Side-chain swaps in a nanobody against an Arenicella CheX-like protein

A loop proline, flanked by leucines and tyrosines, is the landmark of this site on the chemotaxis phosphatase CheX-like domain-containing protein from Arenicella. Beside it runs a helix with both hydrophobic and polar side chains.

Target sequence, possibly one domain of the protein: MKDLQHITTFLDGVSRYFAHVSKDRKSLELGTPYLVRNHEQLGLDLTGAIAISGKTKGFVFFSSSRALLKYLLLSLGESEFSDQYMSDIVGEVANTISGNVRKTLGPEFHISTPKVISGHLDNDSLKPERLSYVLPLKWRGNTAQLIVSLDSIDARE

Starting nanobody (VHH): EVQLQASGGGLVQPGGSLRLSCAASGIISNIIVMSWYRQAPGKQREVVATILGASITEYQDSVEGRFTISRDMAKNTVYLQMNSLKPEDTAVYFCNAISYSGGKTEYWGQGTQVTVSS

Backbone model:
Amino acid sequence: MKDLQHITTFLDGVSRYFAHVSKDRKSLELGTPYLVRNHEQLGLDLTGAIAISGKTKGFVFFSSSRALLKYLLLSLGESEFSDQYMSDIVGEVANTISGNVRKTLGPEFHISTPKVISGHLDNDSLKPERLSYVLPLKWRGNTAQLIVSLDSIDARE
Amino acid sequence: EVQLQASGGGLVQPGGSLRLSCAASGIISNIIVMSWYRQAPGKQREVVATILGASITEYQDSVEGRFTISRDMAKNTVYLQMNSLKPEDTAVYFCNAISYSGGKTEYWGQGTQVTVSS
């Protein structure tokens, strides 16, 4: 199965999460996806990271600005914006991606529980010699990124 | 009221070339993925080529090196350049678009016939 079909499955998960929590019809906006080498620091303020193994291996990251996470918390009825609540919500978005992967791609994919990363993604998460897809996201004018770094992407070089 | 219109099919000899185009009419925001599919008589519809964003492409193994997908982002138009055509490429070709505005929406075009025969 080709990488682009896997990438749309990850994107579907993020899109479904925002459709579920968005009560005011403000939709998630997607920018133009691009491919980058992993030699630069990637990621925004907080990131939910999922390790994938089995049929393919690598990482999927939902990385978000704090401003976007604040609006997510507001949409869920929260009035406090502690670091813990922001970490919890970014992890919950990542967990929704995991659920959609299991539903769509089946049990041959092994998926970690999400880990939350603060700040830029480090070398433990992204190997500098690999390539990643970056899918820019906006919601209510605030930024996030879906970052997909799979071993099969590197084979395309 | 959004419609995809595919064109450029026809009859061509083996080894020949055709260029398909597919334009979206109406207003579709946030089209992220566009694809070409084909369906030969009695066969299942299959993906031939896919473009993500402006330039990230994948191809079915049987057409890689012979077919090129490209996209004009300003016109919301996708193209399929088909070279070195073979009789097994004979099929109805369909374009497909996926939008992520308010959730996932998938659009299909009417097909265009490609026939490769002596």

All structures and effects on binding described here are computed, and none has been measured. Residues are numbered sequentially along each chain, without an antibody numbering scheme.

In the starting model, binder Asn30 and Ile32 of CDR1 meet target Leu30, and Ile32 also touches the proline, Pro33. CDR2 covers target Leu4, Ile7, Pro33, Tyr34 and Tyr133, while Tyr100 and Lys104 of CDR3 engage the target helix around Asp12. Each mutant is made from and compared with the baseline, the best design up to that point.

The swap p.Ile32Leu leaves predicted affinity essentially unchanged. Leucine keeps this CDR1 position's contacts with target Leu30 and Pro33 and also reaches Leu11. The hydrophobic patch appears to accept either isomer, and the added contact brings no clear benefit, so the baseline keeps isoleucine.

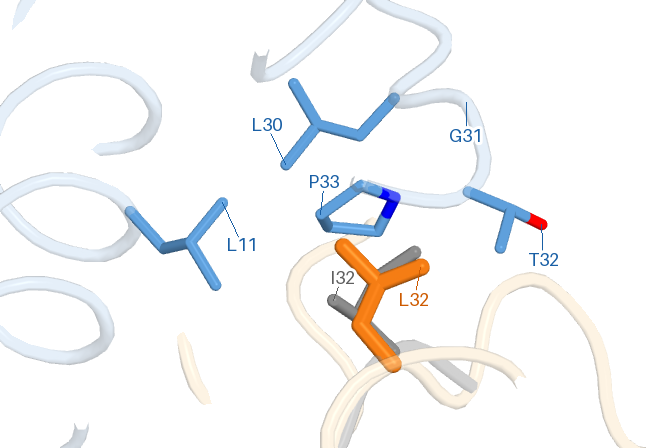
The p.Ile32Leu swap near target Leu11, Leu30 and Pro33, with the old side chain gray, the new one orange and target residues blue. The close-ups each come from a single predicted structure, whose polar contacts are dashed; the discussion ignores those that don't recur across predictions.

With p.Ile98Leu, predicted affinity increases. Neither side chain at this CDR3 position touches the target consistently, but the loop's contacts shift. Binder Tyr100 and Gly103 gain backbone hydrogen bonds to target Ser15, while target Asp12 loses its hydrogen bond with Tyr100 and its salt bridge with binder Lys104. The altered branching may act indirectly, by changing how CDR3 sits. This mutant becomes the baseline.

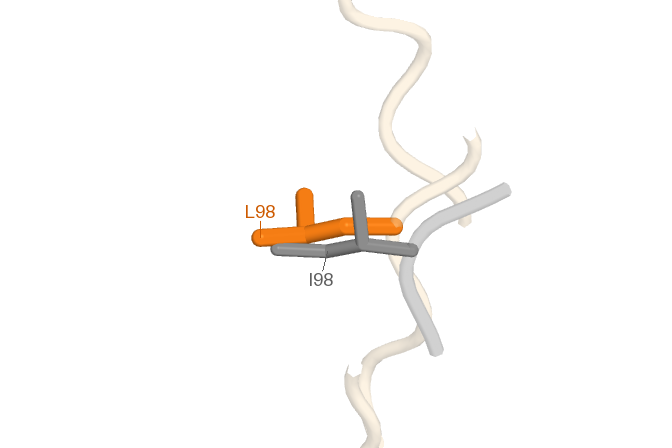
The p.Ile98Leu swap, with no target residue near enough to be drawn.

The mutant p.Thr50Pro/p.Ser101Arg/p.Gly103Thr is predicted to bind more weakly. In CDR2, Pro50 keeps target Leu4 and adds Met1, and in CDR3, Arg101 rests against target Lys26. However, binder Thr103 only grazes target Ala19, and the backbone hydrogen bonds from positions 100 and 103 to target Ser15 disappear. Their loss may outweigh the new packing, although no single swap can be blamed. None is kept.

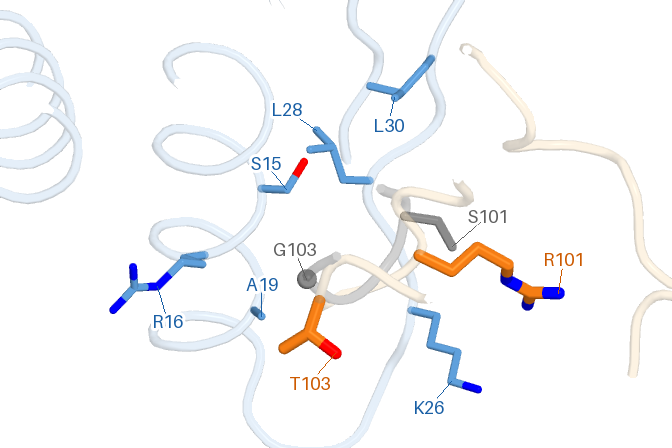
The p.Ser101Arg and p.Gly103Thr swaps near target Ser15, Ala19 and Lys26.

For p.Tyr100Phe, the result is a predicted gain. Without its hydroxyl, the CDR3 ring still lies against target Leu11, Asp12 and Leu30, gives up its contacts with Ser15 and picks up Thr8. Binder Val33 and Leu98 now reach target Thr8 too. A wholly nonpolar ring plausibly settles better between the target's leucines and draws its neighbors toward the helix. Phe100 joins Leu98 in the baseline.

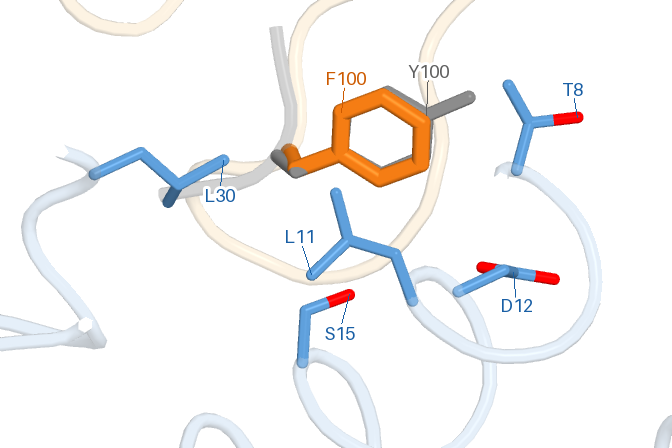
The p.Tyr100Phe swap among target Thr8, Leu11, Asp12, Ser15 and Leu30.

In CDR2, p.Ile56His decreases predicted affinity. Isoleucine spans target Pro33, Tyr34, Leu35 and Tyr133, whereas histidine touches Leu4 and Tyr133 and forms a hydrogen bond with the latter. Binder Val33 also loses target Thr8. The new polar bond seems a poor exchange for hydrophobic coverage of the target strand, and Ile56 stays.

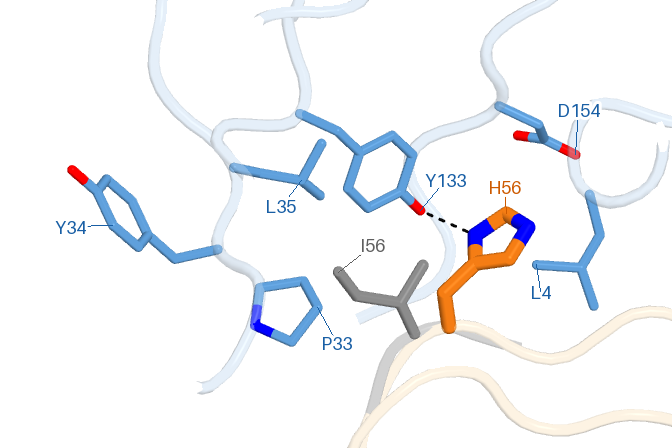
The p.Ile56His swap beside target Leu4, Pro33, Tyr34, Leu35 and Tyr133.

The swap p.Phe100His is predicted to be severely damaging. Phenylalanine contacts target Thr8, Leu11, Asp12 and Leu30, but the histidine mutant cannot be placed reliably on the target, so its contacts are unknown. A smaller, more polar ring is probably ill suited to the leucines here. The baseline retains Phe100.

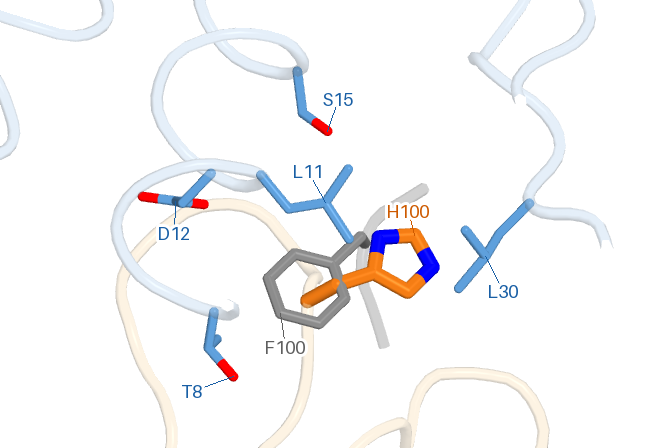
The p.Phe100His swap with target Thr8, Leu11, Asp12 and Leu30.

Combining p.Ile56Lys/p.Phe100Val/p.Gly103Asp gives a large predicted loss. No dependable model of the complex emerges. The swaps put a charge where binder Ile56 covers the target strand, remove the ring that meets target Leu11 and Leu30, and replace the glycine bonded to target Ser15. Any of these could contribute, and all are discarded.

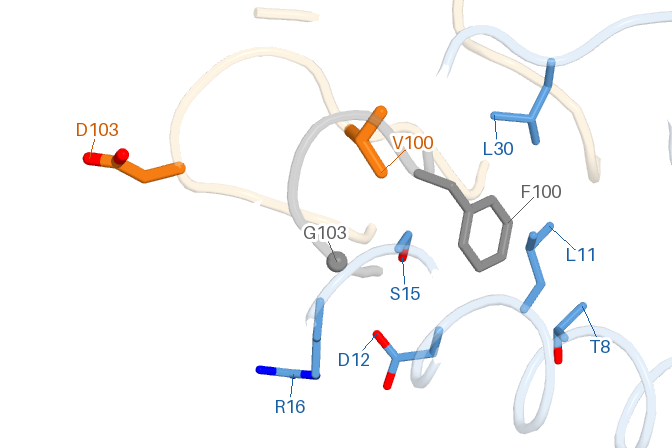
The p.Phe100Val and p.Gly103Asp swaps, overlaid on the baseline pose, near target Leu11, Asp12, Ser15 and Leu30.

The CDR2 swap p.Ala54His is predicted to be tolerated, with no clear gain. Alanine only brushes target Thr32, and the larger histidine makes fuller contact with it. This position appears to have spare room, but filling it this way adds little, so Ala54 remains.

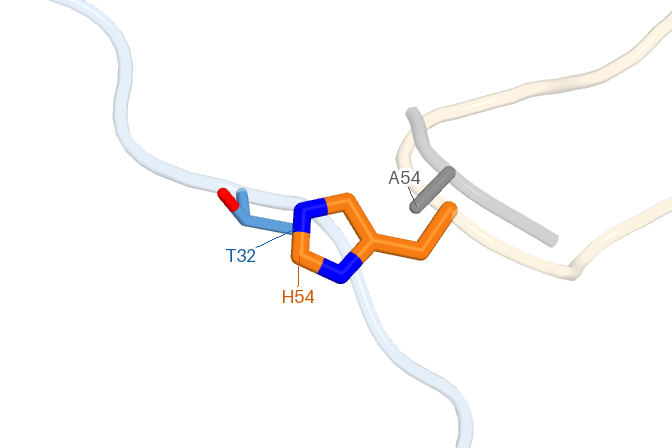
The p.Ala54His swap next to target Thr32.

With p.Gly103Ser, predicted affinity holds steady. The glycine's backbone hydrogen bond to target Ser15 gives way to serine packing against target Arg16, while binder Phe100 and Gly102 form backbone bonds to Ser15. CDR3 thus seems to compensate by holding the same residue from other positions. The swap is not carried forward.

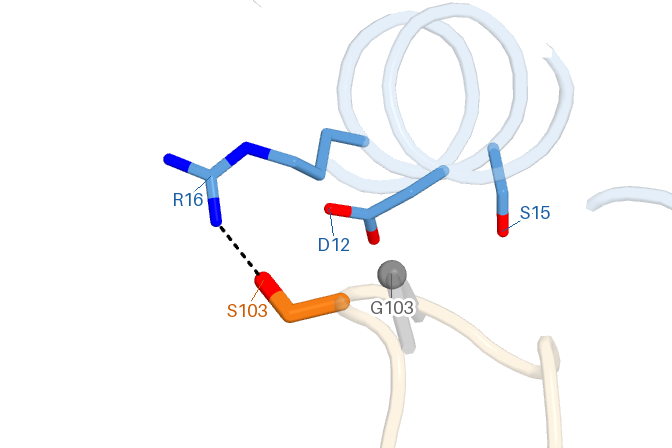
The p.Gly103Ser swap near target Asp12, Ser15 and Arg16.

In CDR1, p.Asn30Thr is predicted to be neutral. Asparagine forms hydrogen bonds with the backbone of target Leu28 and Leu30, whereas threonine makes no lasting contact. The contacts do not explain why this costs so little, though such bonds may be worth scarcely more than bonds to water. The baseline keeps Asn30.

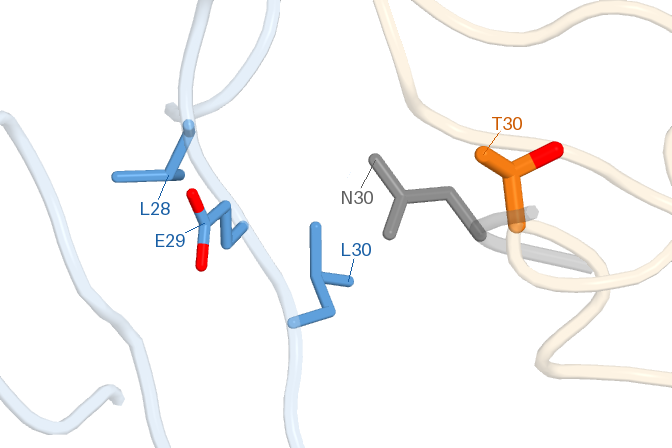
The p.Asn30Thr swap alongside target Leu28, Glu29 and Leu30.

The mutant p.Lys104Thr is predicted to bind about as tightly as the baseline. Both CDR3 residues make a backbone hydrogen bond to target Asp12, and threonine replaces the lysine's packing there with a further hydrogen bond. The positive charge appears dispensable, consistent with the salt bridge having already gone when binder Leu98 was introduced. Lys104 is retained.

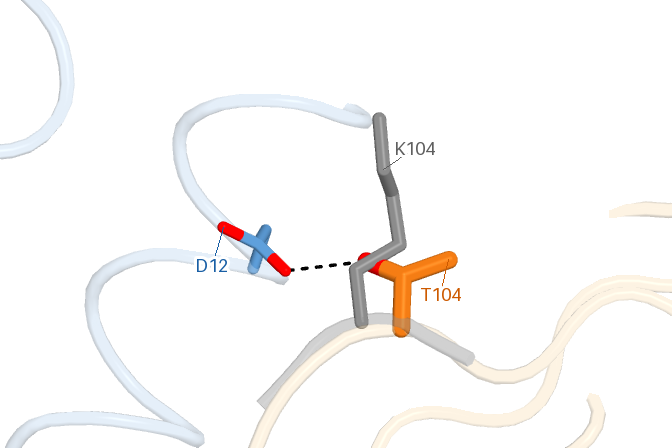
The p.Lys104Thr swap beside target Asp12.

For p.Gly53Leu, predicted affinity decreases. Glycine in CDR2 scarcely reaches target Pro33, while leucine lies against both Leu30 and Pro33. At the same time, binder Ile32 loses target Pro33, and binder Ile56 loses target Tyr34 and Leu35. The added bulk probably displaces neighbors that already fit this surface, and Gly53 stays.

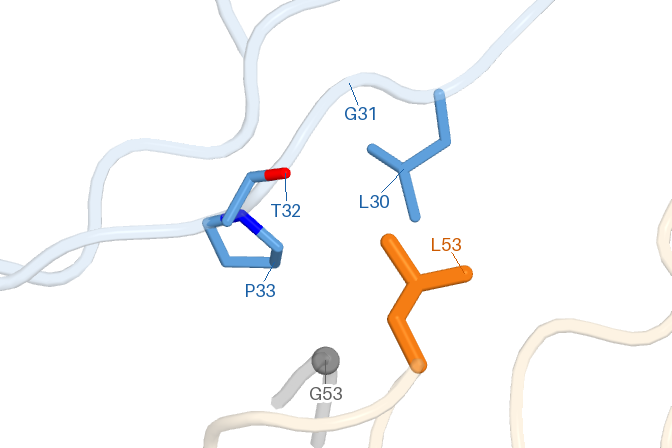
The p.Gly53Leu swap by the target loop from Leu30 to Pro33.

The combination p.Ile32Leu/p.Ser101Val/p.Gly102Asp produces no appreciable change in predicted affinity. Binder Leu32 again adds target Leu11 to Leu30 and Pro33. In CDR3, Val101 only skims target Ser15, Ala19 and Arg25, and Asp102 turns a glancing contact with target Ala19 into steady packing. These additions yield no evident net benefit, and the baseline stands.

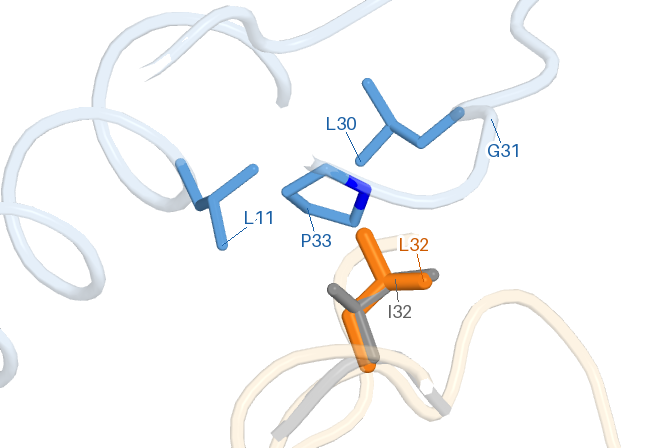
The p.Ile32Leu swap of this combination, with target Leu11, Leu30 and Pro33.

With p.Leu52Tyr, the nanobody is predicted to bind far more weakly. The CDR2 leucine sits against target Leu4 and Pro33, and the tyrosine mutant has no trustworthy bound arrangement. A longer, rigid side chain with a polar tip may not fit this hydrophobic space. Leu52 is kept.

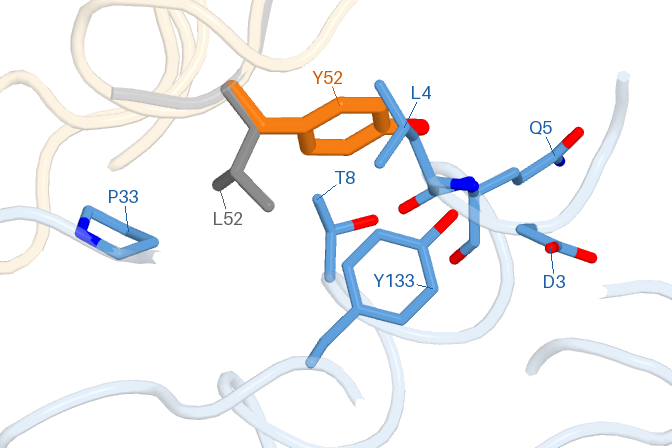
The p.Leu52Tyr swap, overlaid on the baseline pose, near target Leu4, Thr8, Pro33 and Tyr133.

The swap p.Thr57Tyr makes little difference to predicted affinity. Threonine and tyrosine alike have only marginal contact with target Leu4, which suggests that this CDR2 side chain points largely away from the interface. The baseline is unchanged.

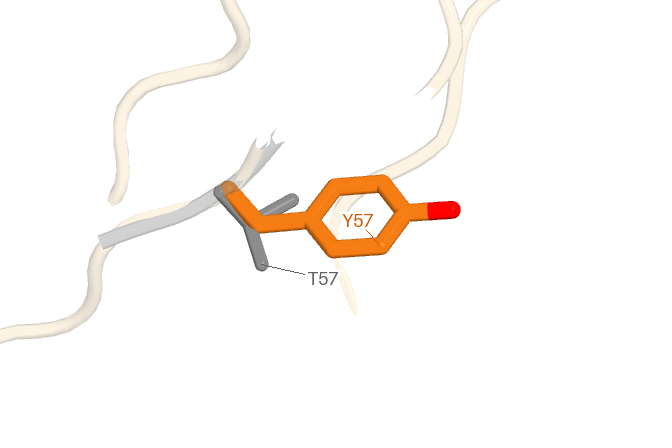
The p.Thr57Tyr swap, with no target residue within drawing range.

The CDR3 mutant p.Ser99Arg/p.Ser101Val/p.Gly102Asp is predicted to be advantageous. Arg99, like the serine before it, has no persistent target contact. Binder Val101 lightly touches target Ser15, Ala19 and Ser27, binder Asp102 rests on Ala19, and binder Ile32 gains target Leu11. The same swaps at 101 and 102 are neutral alongside p.Ile32Leu, which hints at an indirect role for Arg99, perhaps through loop shape. No mutant tests it alone, so the credit belongs to the combination, which becomes the baseline.

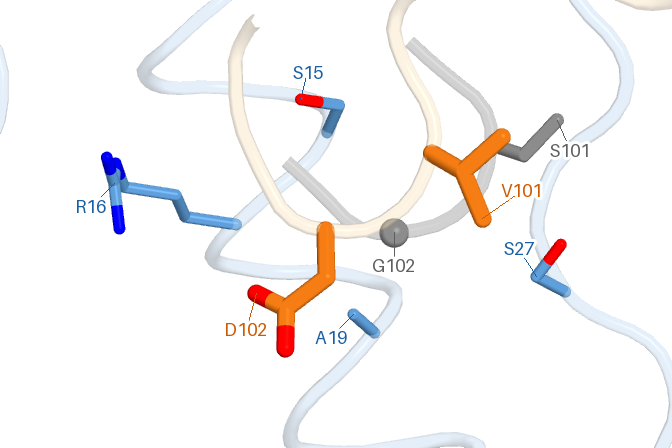
The p.Ser101Val and p.Gly102Asp swaps near target Ser15, Arg16, Ala19 and Ser27.

The best design overall carries p.Ile98Leu/p.Ser99Arg/p.Tyr100Phe/p.Ser101Val/p.Gly102Asp, all in CDR3. It shows a large predicted gain over the starting nanobody, and its interface is modelled with confidence.

Final sequence: EVQLQASGGGLVQPGGSLRLSCAASGIISNIIVMSWYRQAPGKQREVVATILGASITEYQDSVEGRFTISRDMAKNTVYLQMNSLKPEDTAVYFCNALRFVDGKTEYWGQGTQVTVSS

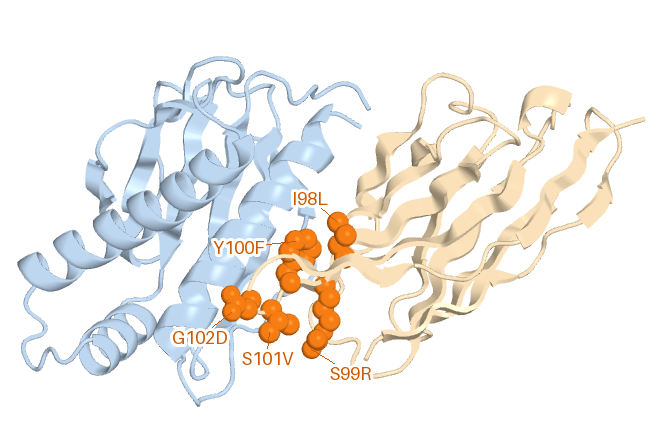
The whole final complex, with the target pale blue, the binder pale orange and side chains that differ from the start as orange spheres.

Against this target, the predictions favor hydrophobic side chains of well-matched size. Binder position 100 prefers phenylalanine against target Thr8, Leu11, Asp12 and Leu30, with tyrosine less favorable and histidine far less so. Leucine suits position 52, against target Leu4, Ile7, Pro33 and Tyr133, and isoleucine suits position 56, over target Tyr34, Leu35 and Tyr133. Either isoleucine or leucine serves at position 32, beside target Leu30 and Pro33.

Around this core, the final model has backbone-mediated hydrogen bonds from binder Glu58 to target Asp3 and Leu4, from binder Gly103 to target Ser15, and from binder Lys104 to target Asp12. The predictions also favor Leu98 and the group of Arg99, Val101 and Asp102 in the binder, which have little direct contact and may help by positioning CDR3. The single swaps tried at binder positions 30, 54, 57, 103 and 104 change little. The predictions argue against histidine at 56 or 100, tyrosine at 52 and a bulky leucine in place of Gly53, and more generally against adding a contact at the expense of existing hydrophobic packing.